User: The target is the biotin carboxyl carrier protein of acetyl-CoA carboxylase from Riesia.

Target sequence: MDIRKIEKIIELVQKFSISEIEISKNGELIKIKRTKESIKTEDLKIKRLKEIEKEKEEIERKTLQNRKQNNILKRDHKEHIIRSPIVGTFYRSLHIDSDPLVRVGQKIKKGDILCIIESMKIMNQIKSNQSGTIKEILTKDGDVVEFDTPLMILKLDIENV

Starting nanobody, numbered sequentially: QVQLQESGGGLVQAGGSLRLSCAASGNTKTVFWTGWYRQAPGKERELVASINHLGPPDYADSVKGRFTISRDNAKNTVYLQMNSLKPEDTAVYYCAALDGLRGNLNFTLPESYAYWGQGTQVTVSS

Computed backbone of the complex, before any changes:
């Protein structure tokens, strides 16, 4: 039997934690026996250390997530991105001489009309689902927008109830 | 309130041209689309052309390449240049204005338009 095959068998015994293997072929017999008590004690120590390390990593990850949540709650306000629900043409204003529907810095109530998106001959009014202040308008009159295109950034009020 | 005044209708021979005008007055800042509709005797009103302040005009298939809608913002006036006129173009032509704040509106439907002129007759003789 090739010594290279014996090496592979030894690797399999170690890899699968086999305590004893016996192979008989063509009048040849190979028996490989693993020392059980020494391996068992060392394995238990390594297993305990790995479990402690896993728990430490999980606690650290949870602590980091909690710090991120607390930092969000400490902010004076949150930002919300108004996104297009449809493909179409974006309009900030109704007429060349009219004011835009909303301006940067304007206070917005839930239900206010922010812009119009024309799709398939229909003028779709895009209304805010939240109250806040317009921080930024990301889209220009006449731009073609797709589903989920960012249109505006709204700073939300944190003073609720 | 928006008032619309059409002008430029009349009698013309087939192959001729006319230019219709629609002057808007009053609170025109809410007008989003302005359109030309026509109604032949015994037929429903149909869209001829419509325009807003930004995008390309919309035309009925029956008038594409012959009619051109345009606007003069300084005069609050929308024009319909009608070339290569045919007898089937004979109708009363109405100017209409769509109020952009009146909900989600289809600008090709006459029901979407809040303001209408009195109409001007266009007659194309053979």

Advisor: All structures and binding outcomes here are computed rather than measured.

User: Should the nanobody's N106D mutant bind worse than the parent sequence?

Advisor: Yes, it is predicted to bind worse. Asn106 in CDR3 rests against the target's Lys121 and Ile122. Aspartate keeps the size and adds a charge that might seem to suit the lysine, but the mutant has no reliable pose to explain the loss.

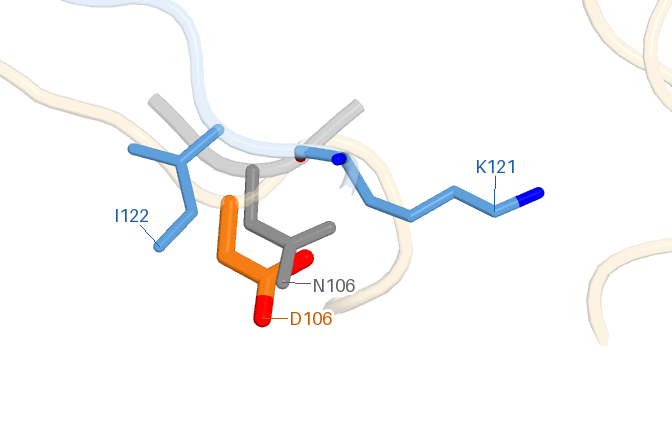
N106D beside target Lys121 and Ile122, with the old side chain gray, the new one orange and target residues blue. Here and below, any dashes link polar atoms that lie close in one sampled model; only those that persist from model to model count as bonds in the text.

User: What is the verdict on T30S/H53F?

Advisor: Detrimental, by prediction. Thr30 in CDR1 grazes the target's Leu94. His53 in CDR2 lies against target Tyr91, Leu94, His95 and Ile96 and hydrogen-bonds to the backbone of Ser93 and Leu94. The replacements remove a methyl group and those polar ring atoms, but the mutant's placement is uncertain and neither can be blamed alone.

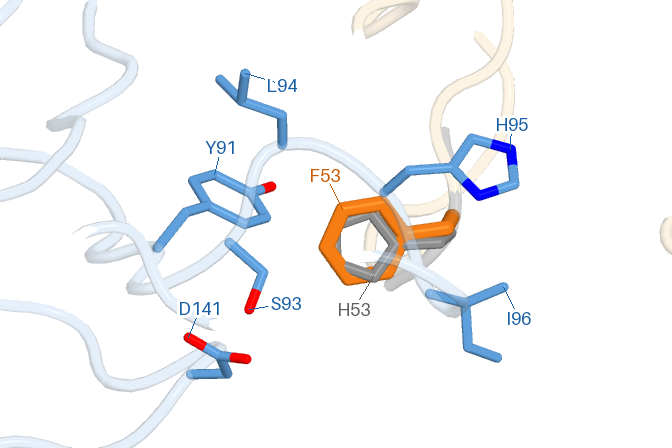
H53F with target Tyr91 and Ser93 through Ile96.

User: Would G100F be preferred over the parent sequence?

Advisor: No, the parent is expected to bind far better. Gly100 in CDR3 hydrogen-bonds through its backbone to the target's Gln125. A large ring may crowd this approach or restrict the loop, though no dependable pose confirms it.

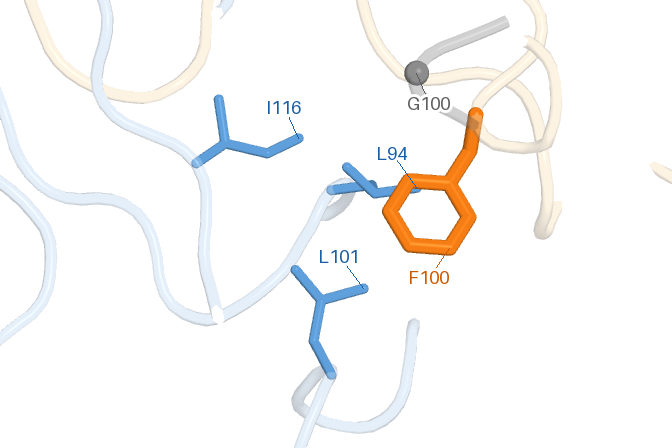
G100F laid onto the parent's pose, near the target's Leu94, Leu101 and Ile116.

User: What does F32V/F107N do to binding?

Advisor: It greatly weakens predicted binding. Phe32 in CDR1 covers a hydrophobic patch of target Tyr91, Leu94, Ile116 and Met123. Phe107 in CDR3 meets target Glu118, Lys121 and Met123, pairing backbones with Lys121. Losing both rings probably removes much buried surface, but the pose is unresolved and their shares are unknown.

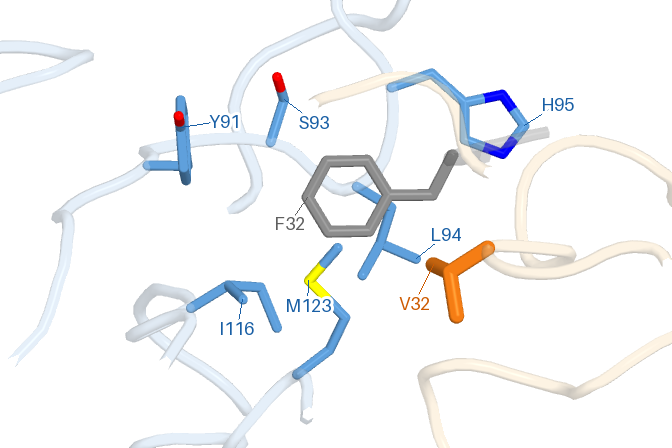
F32V with target Tyr91, Leu94, Ile116 and Met123.

User: Is V31E/N104M an improvement or a regression?

Advisor: A large predicted regression. Val31 in CDR1 skims target Leu94 and His95, while Asn104 in CDR3 contacts target Asn124 and hydrogen-bonds to the backbone of Gln125. Methionine lacks that amide, and glutamate brings charge near a leucine. Either could hurt, and the mutant cannot be placed with confidence.

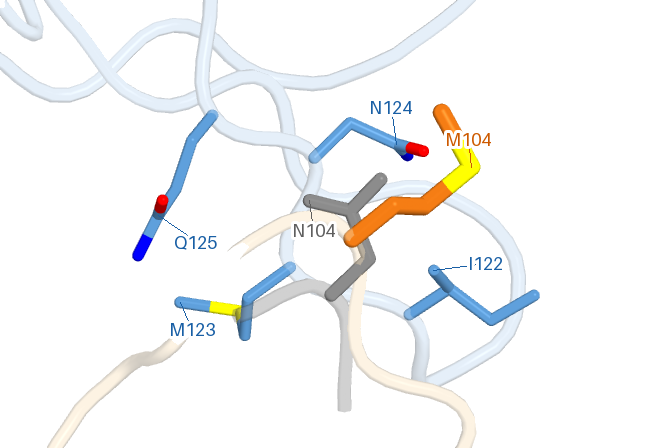
N104M alongside target Ile122 through Gln125.

User: Should L54R bind worse than the parent sequence?

Advisor: Yes, the prediction is worse. Leu54 in CDR2 sits against the target's Tyr91 and Asp141. Arginine could in principle pair with the aspartate, but no trustworthy pose emerges. Compact nonpolar contact with the tyrosine may matter more.

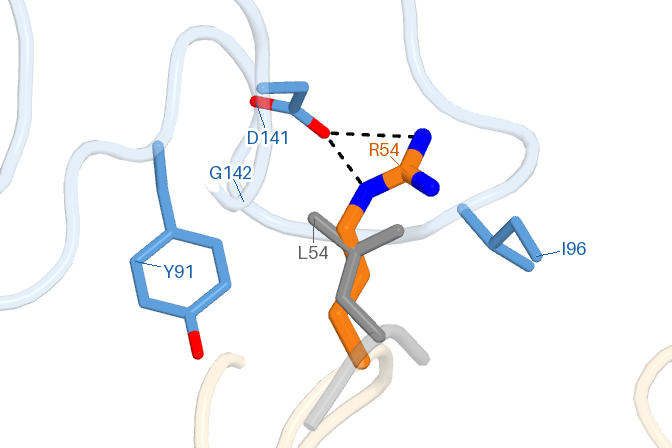
L54R near target Tyr91, Ile96, Asp141 and Gly142.

User: And the verdict on T108Y?

Advisor: Strongly detrimental in the model. Thr108 in CDR3 touches the target's Lys121, which also forms a salt bridge with the binder's Asp58. Tyrosine may be too bulky for that arrangement, although the mutant's geometry remains uncertain.

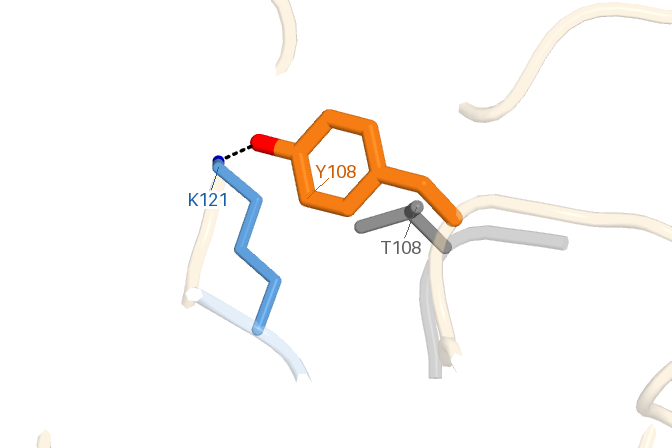
T108Y beside target Lys121.

User: Would G100P be the better choice?

Advisor: No, the parent is predicted to bind better. Proline stiffens CDR3 and lacks a backbone NH, either of which could disturb Gly100's bond to the target's Gln125. There is no firm pose, but together with the phenylalanine result this suggests a need for glycine's smallness or flexibility.

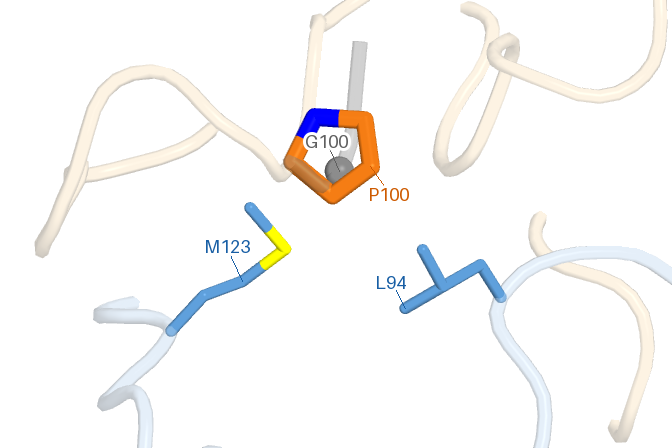
G100P near target Leu94 and Met123.

User: How does G55I affect binding?

Advisor: Computed binding weakens sharply. Gly55 in CDR2 only brushes the target's Tyr91, and the mutant finds no convincing pose. A branched side chain may clash there or disfavor the loop's shape.

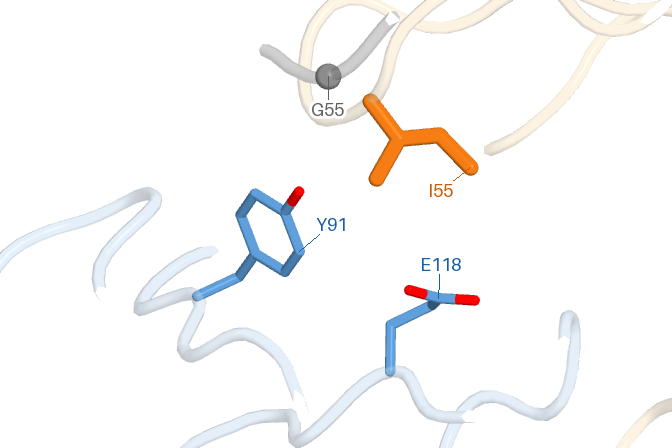
G55I with target Tyr91 and Glu118.

User: Is K29Y/T30I a step forward or back?

Advisor: A long step back, as predicted. In CDR1, Lys29 leans on the target's Ser98 and Thr30 lightly meets its Leu94. Both replacements add hydrophobic bulk, which this target loop may not accommodate. The mutant's binding mode is unclear, and the two effects cannot be separated.

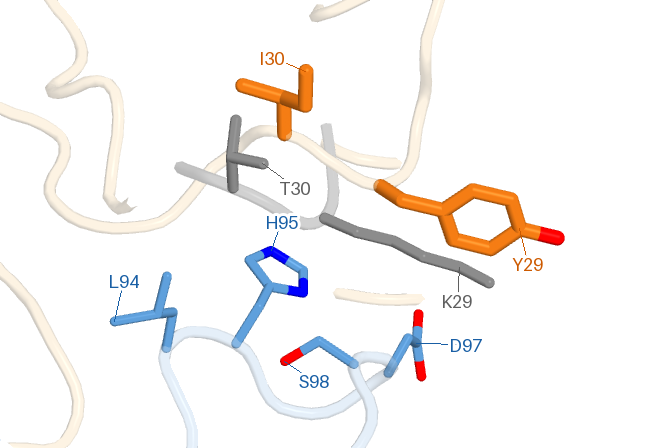
K29Y/T30I laid onto the parent's pose, near target Leu94, His95, Asp97 and Ser98.

User: Should H53F/P56A bind worse than the parent sequence?

Advisor: No, it should bind better by prediction, and it becomes the parent sequence. Phe53 gives up histidine's hydrogen bonds but lies against target Tyr91 and Ser93 through Ile96, a surface that plausibly suits a nonpolar ring. Position 56 in CDR2 makes no lasting contact either way, though removing proline may relax the loop.

The binder's Thr30 now settles on target Leu94, and its Val31 backbone bonds to target His95. Meanwhile, binder Gly100 loses its bond to Gln125, and binder Asn52 and Asn104 lose packing on Tyr91 and Asn124, respectively. Since H53F fares worse alongside T30S, the credit belongs to this pair, and both replacements carry forward.

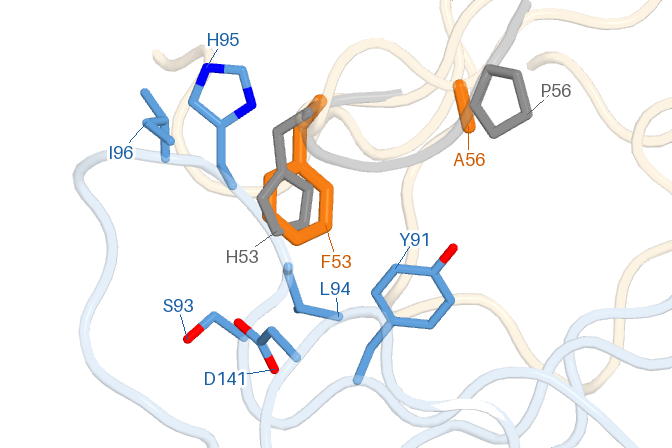
H53F/P56A with target Tyr91 and Ser93 through Ile96.

User: What is the verdict on N106D/F107W?

Advisor: Predicted to be detrimental. Asp106 withdraws to a faint contact with target Lys121 and Ile122. Trp107 keeps the backbone pairing with Lys121 and adds hydrogen bonds to that backbone and to target Glu118, which the binder's Trp33 also engages. These gains do not rescue the mutant. N106D is unfavorable alone in the starting sequence, so it may contribute here.

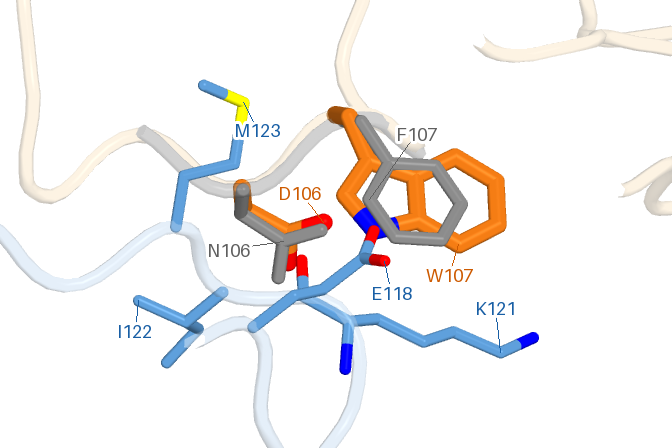
N106D/F107W with target Glu118 and Lys121 through Met123.

User: Would T30L be preferred?

Advisor: No, modelled binding strongly favors the parent. Thr30 rests on the target's Leu94, whereas Leu30 holds no stable contact, and the neighboring Val31 loses its backbone bond to target His95. Threonine's compact, branched shape probably helps seat CDR1.

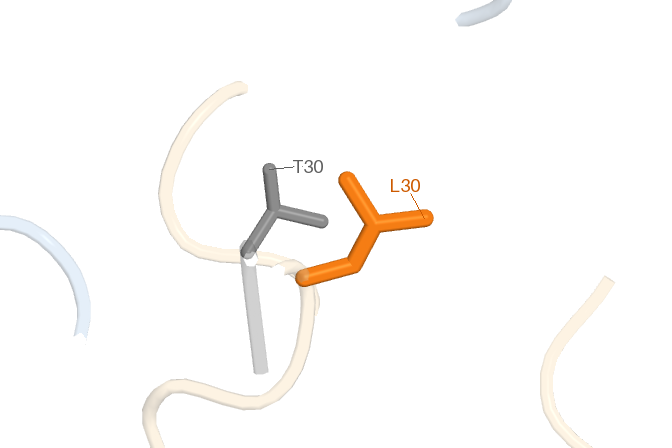
T30L with the old binder laid onto the new pose, and no target residue close enough to draw.

User: What does N104V/F107H do to binding?

Advisor: It weakens it, according to the prediction. Valine cannot make Asn104's hydrogen bond to the target's Gln125 backbone and only skims Ile122 through Asn124. His107 keeps hold of target Lys121, adding a hydrogen bond, but stops packing on Glu118. The binder's Trp33 shifts from Met123 to Glu118, and its Asn106 loses Lys121. Either replacement could be responsible.

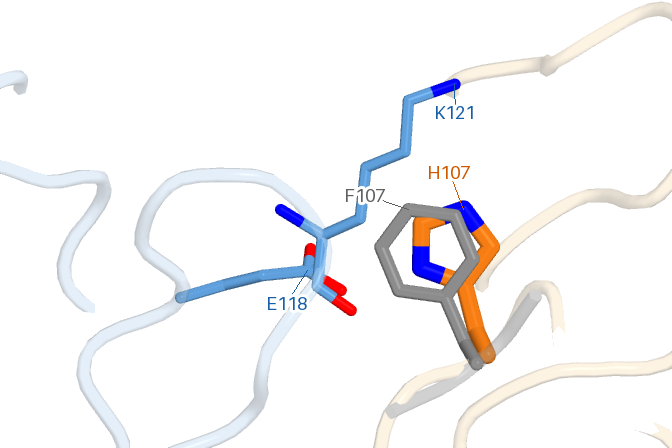
F107H beside target Glu118 and Lys121.

User: Is T30S/F107W an improvement or a regression?

Advisor: A regression in predicted binding. Ser30, lacking threonine's methyl group, hardly reaches the target's Leu94. Trp107 retains phenylalanine's contacts and adds target Ile122, while the binder's Trp33 again bonds to Glu118. Looser CDR1 packing would fit the other position 30 mutants, but the tryptophan may also carry a cost.

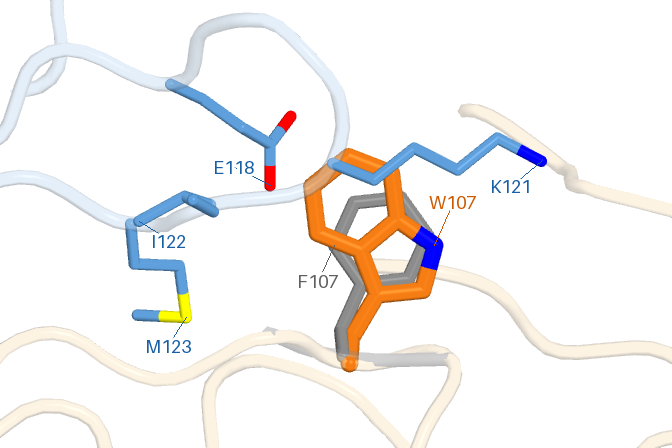
F107W with target Glu118 and Lys121 through Met123.

User: Should W33R bind worse than the parent sequence?

Advisor: No, it is predicted to bind far better, and it becomes the parent sequence. Trp33 in CDR1 lies on the target's Met123, whereas Arg33 forms a salt bridge with its Glu118. The binder's Asn52 also bonds to Glu118, Gly100 regains its bond to Gln125, and Phe107 reaches Ile122, although Asn106 leaves Lys121. Charge pairing is the likely reason, since the mutants in which neutral Trp33 bonds to Glu118 show no net benefit.

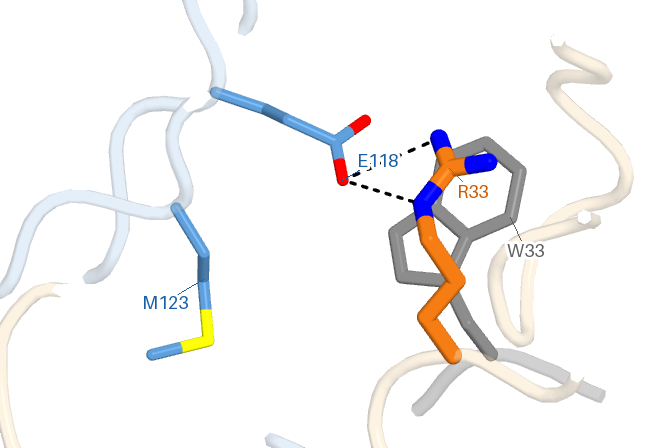
W33R with target Glu118 and Met123.

User: And the verdict on G100L/F107W?

Advisor: Highly detrimental, the prediction says. Leu100 trades the backbone bond to target Gln125 for contact with Ile116 and Met123. Trp107 adds hydrogen bonds to target Glu118 and the Lys121 backbone, and meets Met123 instead of Ile122.

The binder's Lys29 and Asn106 pick up Asp97 and Ile122, but its Thr30 loses Leu94, Phe32 loses Ile116 and Asn52 loses Glu118. Leucine may be displacing Phe32 from the hydrophobic patch, consistent with the other Gly100 replacements, though its effect is not isolated.

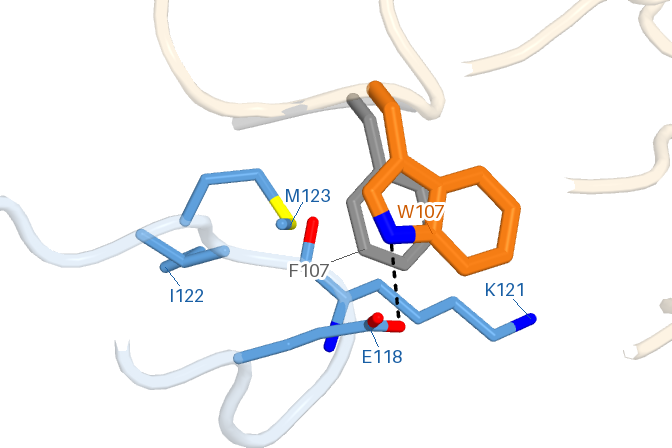
F107W near target Glu118, Lys121, Ile122 and Met123.

User: Would G103A be preferred over the parent sequence?

Advisor: No, the parent is expected to bind better. Either residue at this CDR3 position makes only glancing contact with target Met123 and Gln125, and the binder's Arg102 even gains a backbone bond to Gln125. The contacts do not explain the loss; the loop may need glycine's flexibility.

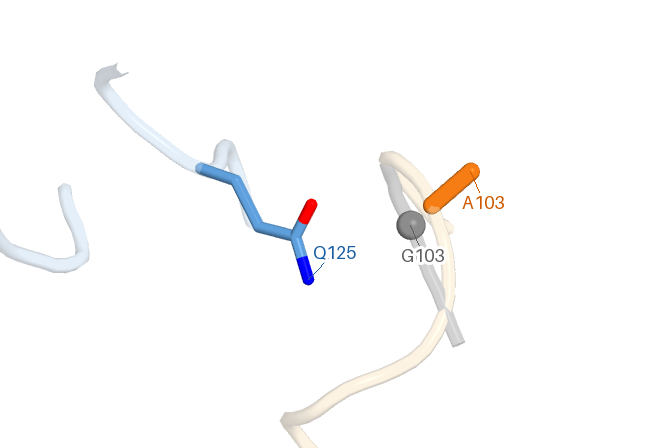
G103A beside target Gln125.

User: Which design comes out best?

Advisor: The W33R/H53F/P56A mutant, which has a confidently modelled interface and is predicted to bind far better than the starting nanobody.

Its sequence is: QVQLQESGGGLVQAGGSLRLSCAASGNTKTVFRTGWYRQAPGKERELVASINFLGAPDYADSVKGRFTISRDNAKNTVYLQMNSLKPEDTAVYYCAALDGLRGNLNFTLPESYAYWGQGTQVTVSS

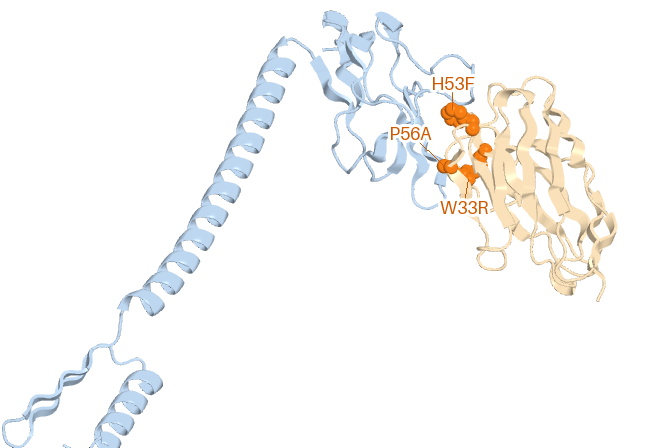
The final complex, with the target pale blue, the binder pale orange and the changed side chains as orange spheres.

User: What does this target want from a binder?

Advisor: The predictions favor a positive charge facing the target's Glu118, supplied by Arg33 and supported by Asn52, while the binder's Asp58 pairs with target Lys121. They favor nonpolar cover around target Tyr91, Leu94, Ile96 and Ile116 from the binder's Phe32, Leu54 and Phe53, the last supported only in combination with Ala56. Compact Thr30 suits the spot beside target Leu94.

CDR3 follows the target strand from Lys121 to Gln125, using backbone bonds from Gly100, Leu105 and Phe107 and the amide of Asn104. Every mutant replacing Asn104 or Phe107 fares worse, though each also carries another change.

The predictions argue against replacing the binder's glycines at 55, 100 and 103, adding bulk at 30 or 108, or placing Arg at 54 or Asp at 106 just because an opposite charge is nearby. Extra contacts are no guarantee of better predicted binding, particularly when existing ones are lost.